Designing a minibinder against a Malaciobacter pyridoxamine 5'-phosphate oxidase domain

A methionine on a loop is the landmark of this site, offering a binder a flexible, nonpolar side chain to enclose. Nearby runs a helix that mixes further methionine with lysine. The target is a pyridoxamine 5'-phosphate oxidase N-terminal domain-containing protein from Malaciobacter, and the binder has 65 residues.

Target sequence: MLNEFINSFKSIILASIDENDFPFNSYAPFIKYNNRYYVYLSDMAKHARNLKSNPKVSIFFIEDENNCENIFARKRVIFQANSTIIKRGSDKFESILDKFENLDKKTVKMTRKMSDFNLFELEVNYGEAVFGFGRAYNIGGKNFDELIQRENQKAHTSK

Starting binder: MTAEEVAKILKAFFKNAKEEGLTKKEKKGVLTQMAEASDPDEAKDYPEEVRELIKEAFKEIEESN

A model of the two together, with the target as the first chain:
Amino acid sequence: MLNEFINSFKSIILASIDENDFPFNSYAPFIKYNNRYYVYLSDMAKHARNLKSNPKVSIFFIEDENNCENIFARKRVIFQANSTIIKRGSDKFESILDKFENLDKKTVKMTRKMSDFNLFELEVNYGEAVFGFGRAYNIGGKNFDELIQRENQKAHTSK
Amino acid sequence: MTAEEVAKILKAFFKNAKEEGLTKKEKKGVLTQMAEASDPDEAKDYPEEVRELIKEAFKEIEESN
């Protein structure tokens, strides 16, 4: 359920922190590999500059509103992550960029040569999911790949 | 970013786009991704000198065969 939903996307919505400490929304194509998320962003783009100055980022997957059964309960996954730049020319850089080339070979072969592009590795440290009305979960486990149903004893706040 | 840094990036962009045989549409797509703008007037988060460089780059793409 969780992996199937995430794997249905080719791009993600990012929320980065700008130079004025405001959230800044953007999107990018991504690669998921070994429970990490990767985006390949130019220094000319504000979201790349944001991630260079503040590594905190939110990753958002949400079903298309035109395809949802209930607009008040759209299926979605929310992660919070820390970003790290992967060194250009490293084995990991080359391996992940090979995977990016599978998405768009000609475009990625071109941008792969450009030094203003940076590979960001996003390591998740928090997650939530909603898969319908009344179906809200925390995402946990070592790899942030386990749905954890919210307990009814959270209702202790009703007092 | 300085205008000098952006000019260097855009020079590399055109060189590499030619080497990889990008079409006009593909060049526009990459530059839009890089500048986060599909219209040079939307690049308002840049200093004026940088906005002019981006504007000229879009114009060069549009005038290419």
């Amino acid at each position: 359920m969780l992996n199937e939903f995430i794997n249905s996307f080719k791009s993600i919505i990012l929320a980065s922190i700008d130079e004025n400490d405001f959230p800044f929304n953007s999107y990018a194509p991504f690669i998921k590999y070994n429970n990490r998320y990767y985006v390949y962003l130019s220094d000319m783009a504000k979201h790349a500059r944001n991630l260079k100055s503040n590594p905190k980022v939110s990753i958002f997957f949400i079903e298309d509103e035109n395809n949802c059964e209930n607009i008040f309960a759209r299926k979605r996954v929310i992660f919070q992550a820390n970003s790290t730049i992967i060194k250009r020319g490293s084995d990991k850089f080359e391996s992940i960029l090979d995977k990016f080339e599978n998405l768009d070979k000609k475009t990625v072969k071109m941008t792969r040569k450009m030094s203003d592009f940076n590979l960001f590795e996003l390591e998740v440290n928090y997650g939530e999911a909603v898969f319908g009305f009344g179906r809200a979960y925390n995402i946990g486990g070592k790899n942030f790949d386990e749905l954890i149903q919210r307990e009814n004893q959270k209702a202790h706040t009703s007092k | 970013m300085t205008a000098e840094e952006v000019a260097k990036i855009l020079k590399a962009f055109f060189k590499n786009a030619k080497e990889e045989g990008l079409t006009k549409k593909e060049k526009k797509g990459v530059l839009t991704q890089m500048a986060e703008a599909s219209d040079p007037d939307e690049a308002k988060d840049y200093p004026e000198e940088v906005r002019e460089l981006i504007k000229e780059a879009f114009k060069e793409i549009e005038e290419s065969n």

All structures and outcomes here are computed predictions, untested by experiment. Each round changes the working design, meaning the best binder so far, and is judged against it.

Round 1. I9E/F13Y/I54Y alters three nonpolar binder residues: Ile9 touches target Met44 and Asp116, Phe13 touches Met110 and Met114, and Ile54 touches Met44. Predicted affinity following these changes turns out far lower. The variant cannot be placed reliably. Adding polar groups beside methionines, including an acid near Asp116, is probably costly.

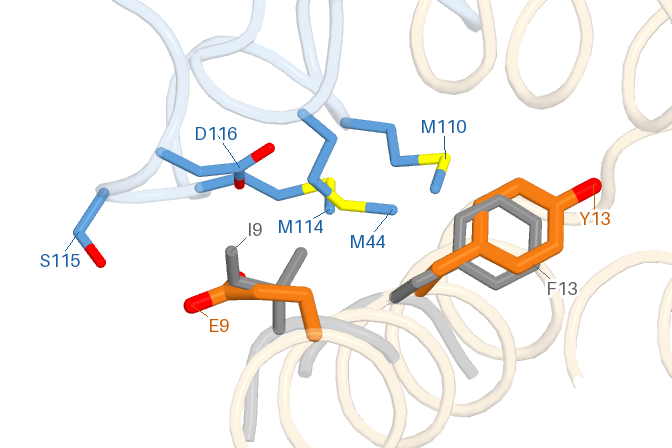
I9E and F13Y near Met44, Met110, Met114 and Asp116, with old side chains gray, new ones orange and target residues blue. Throughout, dashed lines are the polar contacts of just the one model drawn; the discussion ignores those that don't recur across predictions.

Round 2. G21D/E26P changes two partners of target Lys106, which hydrogen-bonds to the Gly21 backbone and forms a salt bridge with Glu26. Carrying this pair, the binder is greatly impaired in predicted binding. No dependable arrangement emerges. Proline removes the charge and may disrupt the second helix, while the loop may need glycine's flexibility.

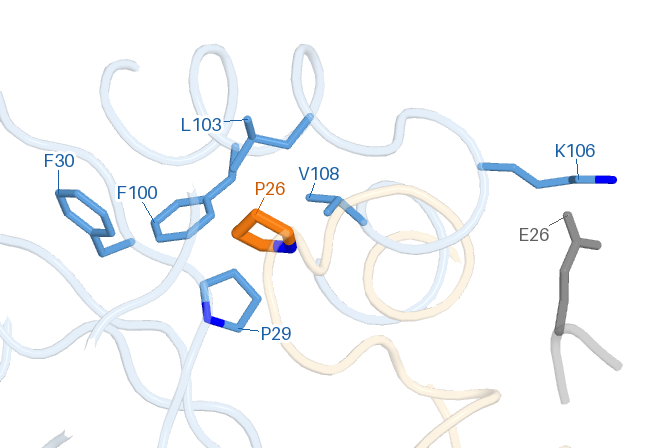
E26P, laid onto the earlier design's pose, near target Leu103, Lys106 and Val108.

Round 3. Q33Y/E36Q replaces Gln33, which grazes target Tyr40, Ala45 and Phe117, and Glu36, which contacts Ala45 and Lys46 and hydrogen-bonds to the backbone of Lys46 and His47. Once these are introduced, the design is predicted to bind more tightly, and both are kept. Tyr33 rests on target Pro29 and Phe117 and hydrogen-bonds to the Tyr40 backbone. Gln36 lies against Ala45 and His47, and binder Ala17 now reaches Met110. The ring plausibly fills underused space, though the two changes are not tested separately.

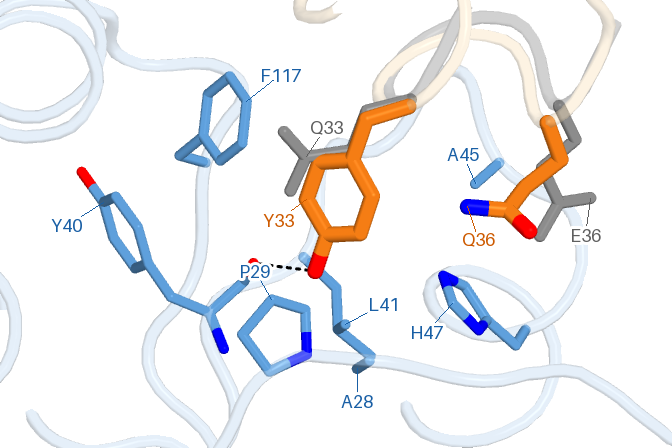
Q33Y and E36Q among target Pro29, Tyr40, Ala45, His47 and Phe117.

Round 4. M1K/F13M/M34F changes Met1, against target Asp43 and Met44; Phe13, against Met110; and Met34, which nestles among Ser42, Met44, Met114 and Phe117 and shares a backbone hydrogen bond with Ala45. This variant versus the working design: much weaker, by prediction. Its position on the target is uncertain. A rigid ring may not fit where Met34 bends, but either other change could be responsible.

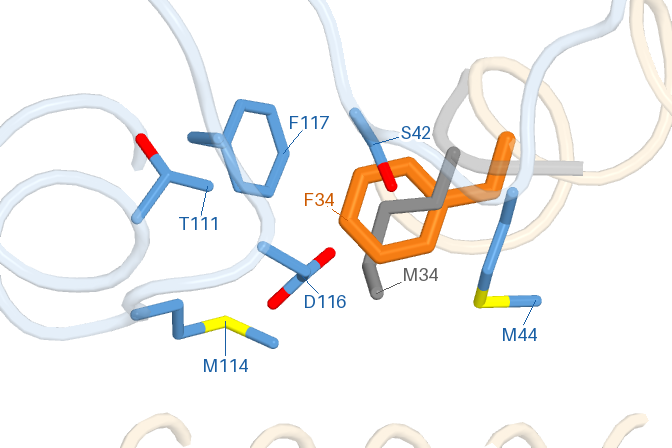
M34F beside target Ser42, Met44, Met114 and Phe117.

Round 5. N16A/E48P replaces Asn16, which touches target Lys113, and Glu48, which has no lasting target contact. What the variant does to predicted binding is essentially nothing, and the working design stands. Ala16 touches Met110 instead and Pro48 stays clear of the target, so one modest contact seems to replace another.

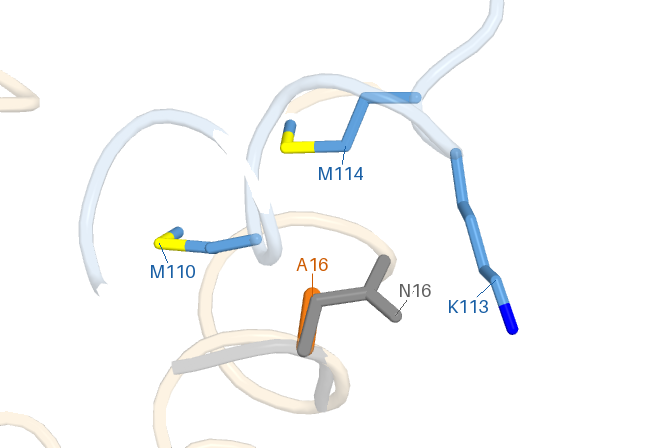
N16A near target Met110, Lys113 and Met114.

Round 6. M1I/A12Y/Y33L changes Met1, on target Asp43 and Met44; Ala12, at the fringe of Met114; and Tyr33, engaged with Pro29, Phe117 and the Tyr40 backbone. The computed effect on binding is a large reduction. Ile1 meets Met44 and Arg49, while Tyr12 only brushes Ser115 and Leu33 only brushes Ala45. Leucine lacks tyrosine's reach and hydroxyl, which likely contributes.

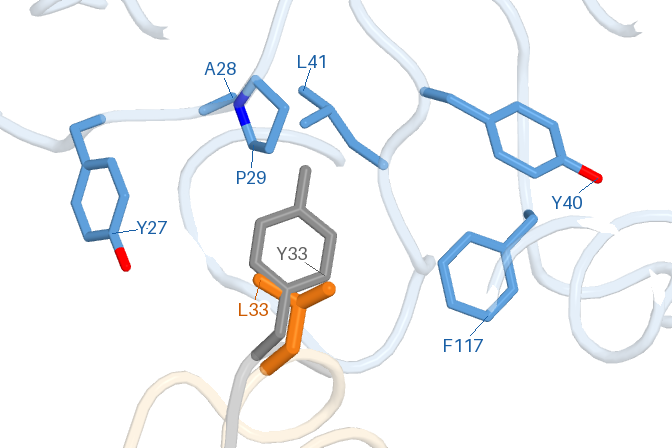
Y33L near target Pro29, Tyr40 and Phe117.

Round 7. M1H/A17K/D45Q replaces Met1, on target Asp43 and Met44; Ala17, on Met110; and binder Asp45, salt-bridged to Arg49. Predicted affinity following these changes turns out much lower. The model finds no trustworthy placement. Losing a charge pair and pushing lysine toward a methionine are both plausible causes.

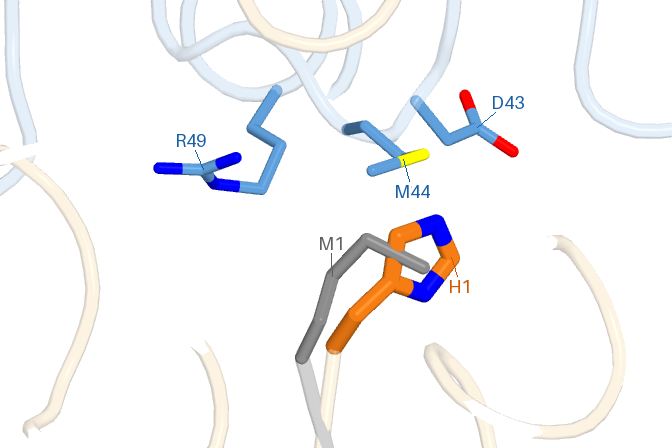
M1H beside target Asp43, Met44 and Arg49.

Round 8. M1P/L22W changes Met1, on target Asp43 and Met44, and Leu22, on Lys106 and Met110. Carrying both, the binder is severely impaired in modelled binding. Pro1 touches only Arg49, and Trp22 only Met110. Binder Phe13 shifts from Met110 to Met114, while Asn16 and Ala17 lose their contacts, suggesting that the bulky tryptophan displaces the first helix.

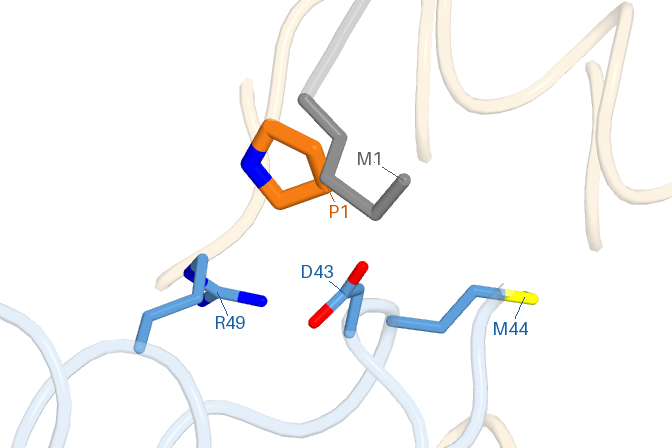
M1P near target Asp43, Met44 and Arg49.

Round 9. M1Q/E20Q/Q36Y replaces Met1, on target Asp43 and Met44; Glu20, which lies along Lys109 and Met110 and pairs with Lys113; and Gln36, on Ala45 and His47. Once these are introduced, the design becomes a weaker binder in the prediction. Gln1 hydrogen-bonds to the Asp43 backbone but leaves Met44, Gln20 keeps its packing without the salt bridge, and Tyr36 disengages. The new bond apparently cannot repay those losses.

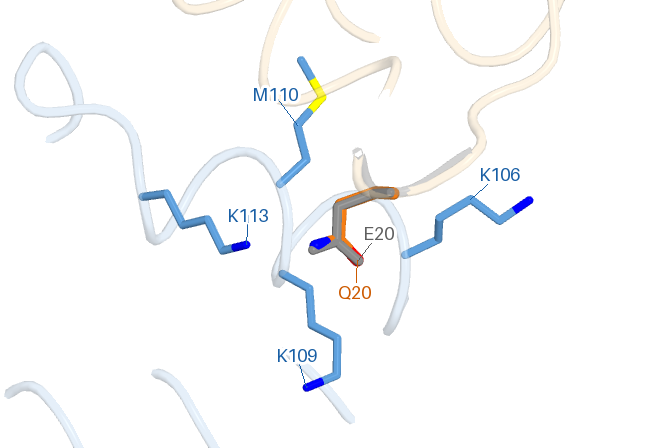
E20Q beside target Lys109, Met110 and Lys113.

Round 10. I9M/A12Q/F13M changes Ile9, on target Met44 and Asp116; Ala12, just reaching Met114; and Phe13, on Met110. This variant versus the working design: far weaker, as modelled. Met9 keeps the same partners, and Gln12 and Met13 both meet Met114. Binder Asn16 trades Lys113 for a hydrogen bond to the Met110 backbone, and Ala17 leaves Met110. Losing the ring may loosen the fit around that methionine.

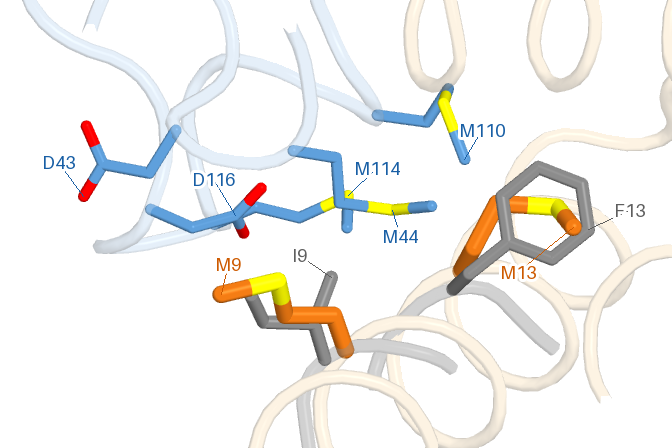
I9M and F13M near target Met44, Met110, Met114 and Asp116.

Round 11. F13M/Y33M removes two rings, Phe13 from target Met110 and Tyr33 from Pro29, Phe117 and the Tyr40 backbone. What the variant does to predicted binding is reduce it sharply. Met13 touches Met110 and Met114, while Met33 retains only Phe117. Since position 13 stays in contact, any cost there probably concerns shape: a flexible chain is a poor substitute for a flat ring.

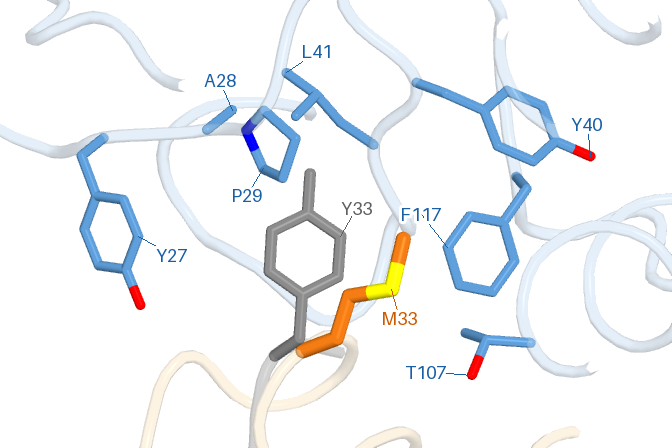
Y33M near target Pro29, Tyr40 and Phe117.

Round 12. A35I/A37G/E48P changes Ala35, which skims target Met44, along with Ala37 and Glu48, neither steadily in contact. The computed effect on binding is an improvement, and all three are carried forward. Ile35 settles against Met44 as binder Met34 leaves it, and Phe13 adds Met114. Tyr33 gains target Tyr27 but gives up Phe117 and its hydrogen bond. Better coverage of Met44 is a plausible reason, although Gly37 and Pro48 could help shape the backbone without touching the target.

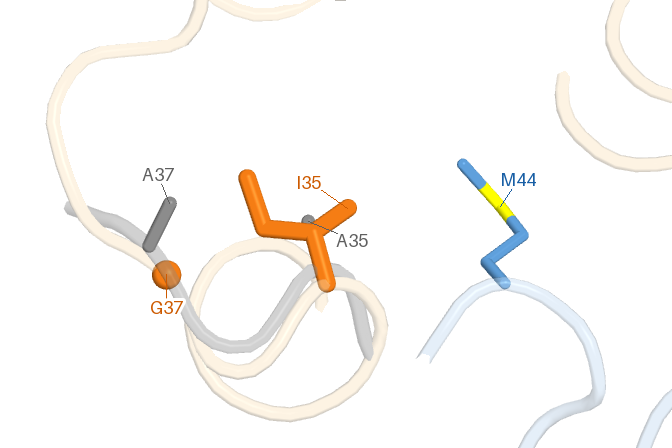
A35I and A37G with target Met44.

Round 13. A17L/V30W enlarges Ala17, on target Met110, and Val30, on Thr107 and Met110. Predicted affinity following the pair turns out far lower. Leu17 keeps Met110, and Trp30 hydrogen-bonds to Thr107 while spreading over Val108, Met110, Thr111 and Phe117. However, binder Glu20 and Glu26 no longer lie against Lys109 and Lys106, respectively. The added bulk may wedge the helices apart.

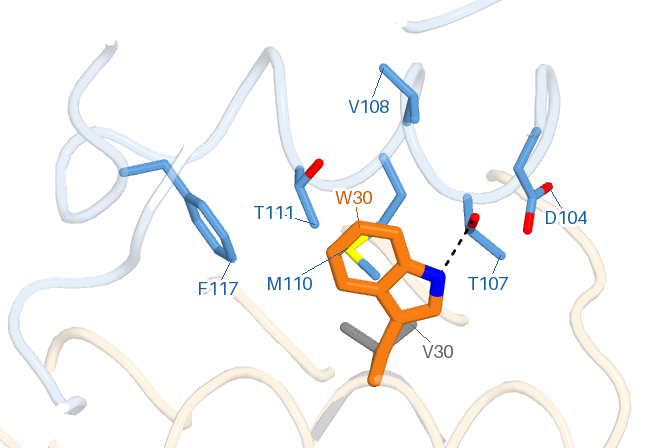
V30W among target Thr107, Val108, Met110, Thr111 and Phe117.

Round 14. F13I/Q36S shrinks Phe13, on target Met110 and Met114, and Gln36, on Ala45 and His47. Carrying these changes, the binder is strongly impaired in predicted binding. Ile13 keeps both methionines, but Ser36 only grazes Ser26, Ala45 and His47. Among other shifts, binder Ala17 leaves Met110 and Tyr33 regains its earlier partners. The smaller side chains probably fill their spaces less well.

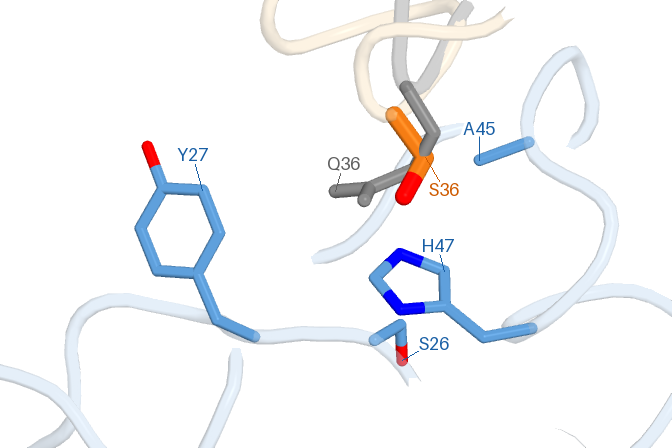
Q36S near target Ser26, Ala45 and His47.

Round 15. S38G/Y46F changes Ser38, with no persistent target contact, and binder Tyr46, which hydrogen-bonds to the target's Met44 backbone. Once these are introduced, the design is predicted to bind about as tightly as before, and they are not adopted. Gly38 remains unengaged and Phe46 just brushes Met44, so that hydrogen bond appears dispensable.

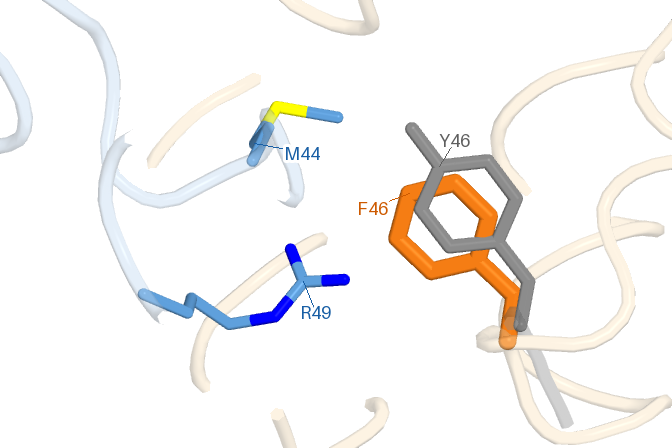
Y46F near target Met44 and Arg49.

Round 16. I9H/E26D replaces Ile9, on target Met44 and Asp116, and Glu26, which lies against Lys106 in a salt bridge. This variant versus the working design: weaker, by prediction. His9 keeps the same neighbors and binder Leu10 gains Met44, but Asp26 loses contact. Aspartate has the charge yet seems too short, and histidine's polarity may add to the cost.

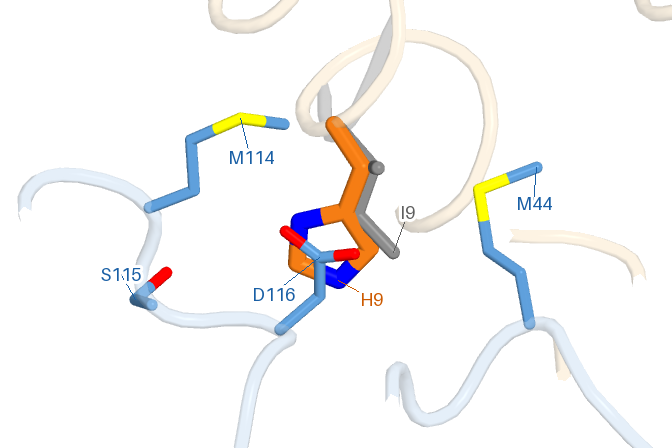
I9H beside target Met44, Met114 and Asp116.

Round 17. L22E/V30I changes Leu22, on target Lys106 and Met110, and Val30, on Thr107 and Met110. What the variant does to modelled binding is reduce it. Both new residues keep those partners, though binder Glu20 leaves Lys109. The contacts explain little; a charge against Met110 or crowding at position 30 may be responsible.

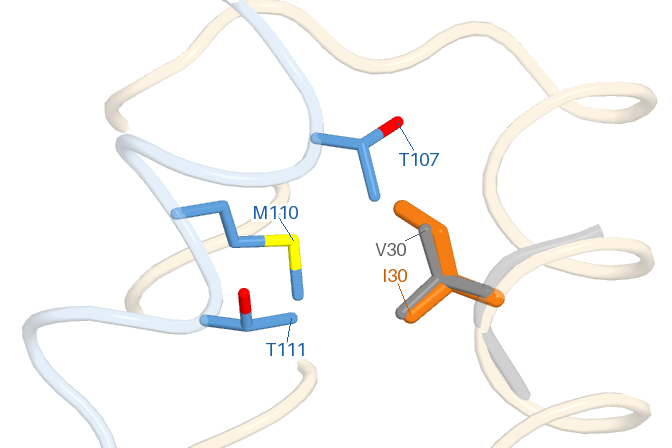
V30I near target Thr107, Met110 and Thr111.

Round 18. E26S/Y33D replaces Glu26, paired with target Lys106, and Tyr33, on Tyr27 and Pro29. The predicted effect on binding is a reduction. Ser26 disengages, Asp33 only skims Ala45, and the Gly21 backbone loses its bond to Lys106. Both replacements appear too short for their former partners.

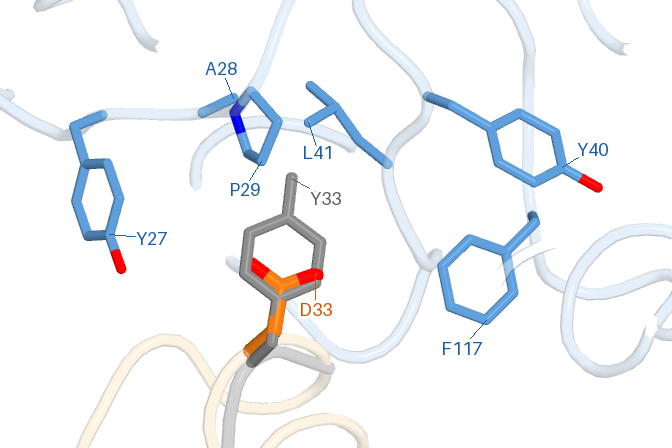
Y33D near target Tyr27, Pro29 and Phe117.

The best design overall comes from round 12 and carries Q33Y/A35I/E36Q/A37G/E48P. It is predicted to bind better than the starting binder, with a confidently modelled interface.

Final binder: MTAEEVAKILKAFFKNAKEEGLTKKEKKGVLTYMIQGSDPDEAKDYPPEVRELIKEAFKEIEESN

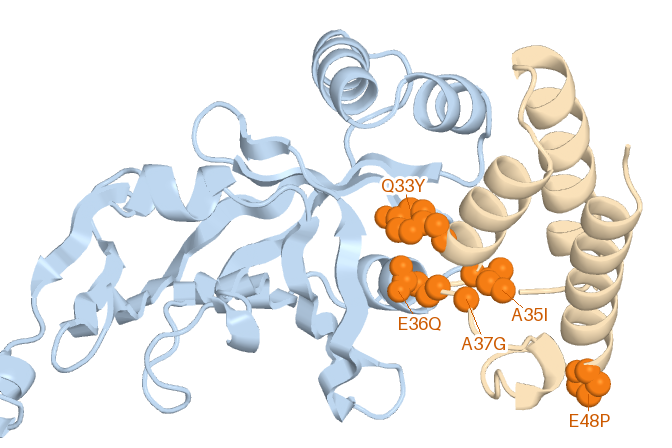
The whole final complex, with the target pale blue, the binder pale orange and side chains that differ from the start as orange spheres.

The predictions favor close nonpolar coverage of the target's methionines, although changes always come in groups and individual roles remain inferences. Binder Met1, Ile9, Ile35 and Ile54 surround target Met44. Phe13 spans Met110 and Met114, with Ala17, Leu22 and Val30 fitting around Met110. Met34 meets Met114 and Phe117, Tyr33 reaches Tyr27 and Pro29, and Gln36 lies against Ala45 and His47.

Around this core, the predictions favor acids that reach the target's basic residues: Glu26 for Lys106, Glu19 and Glu20 for Lys113, and Asp45 for Arg49. Gly21 adds a backbone bond to Lys106, while positions 16, 38 and 46 seem more tolerant. The changes to avoid are replacing Met1 or the rings at 13 and 33, shortening Glu26, placing charges against the methionines, and adding bulk at 17, 22 or 30.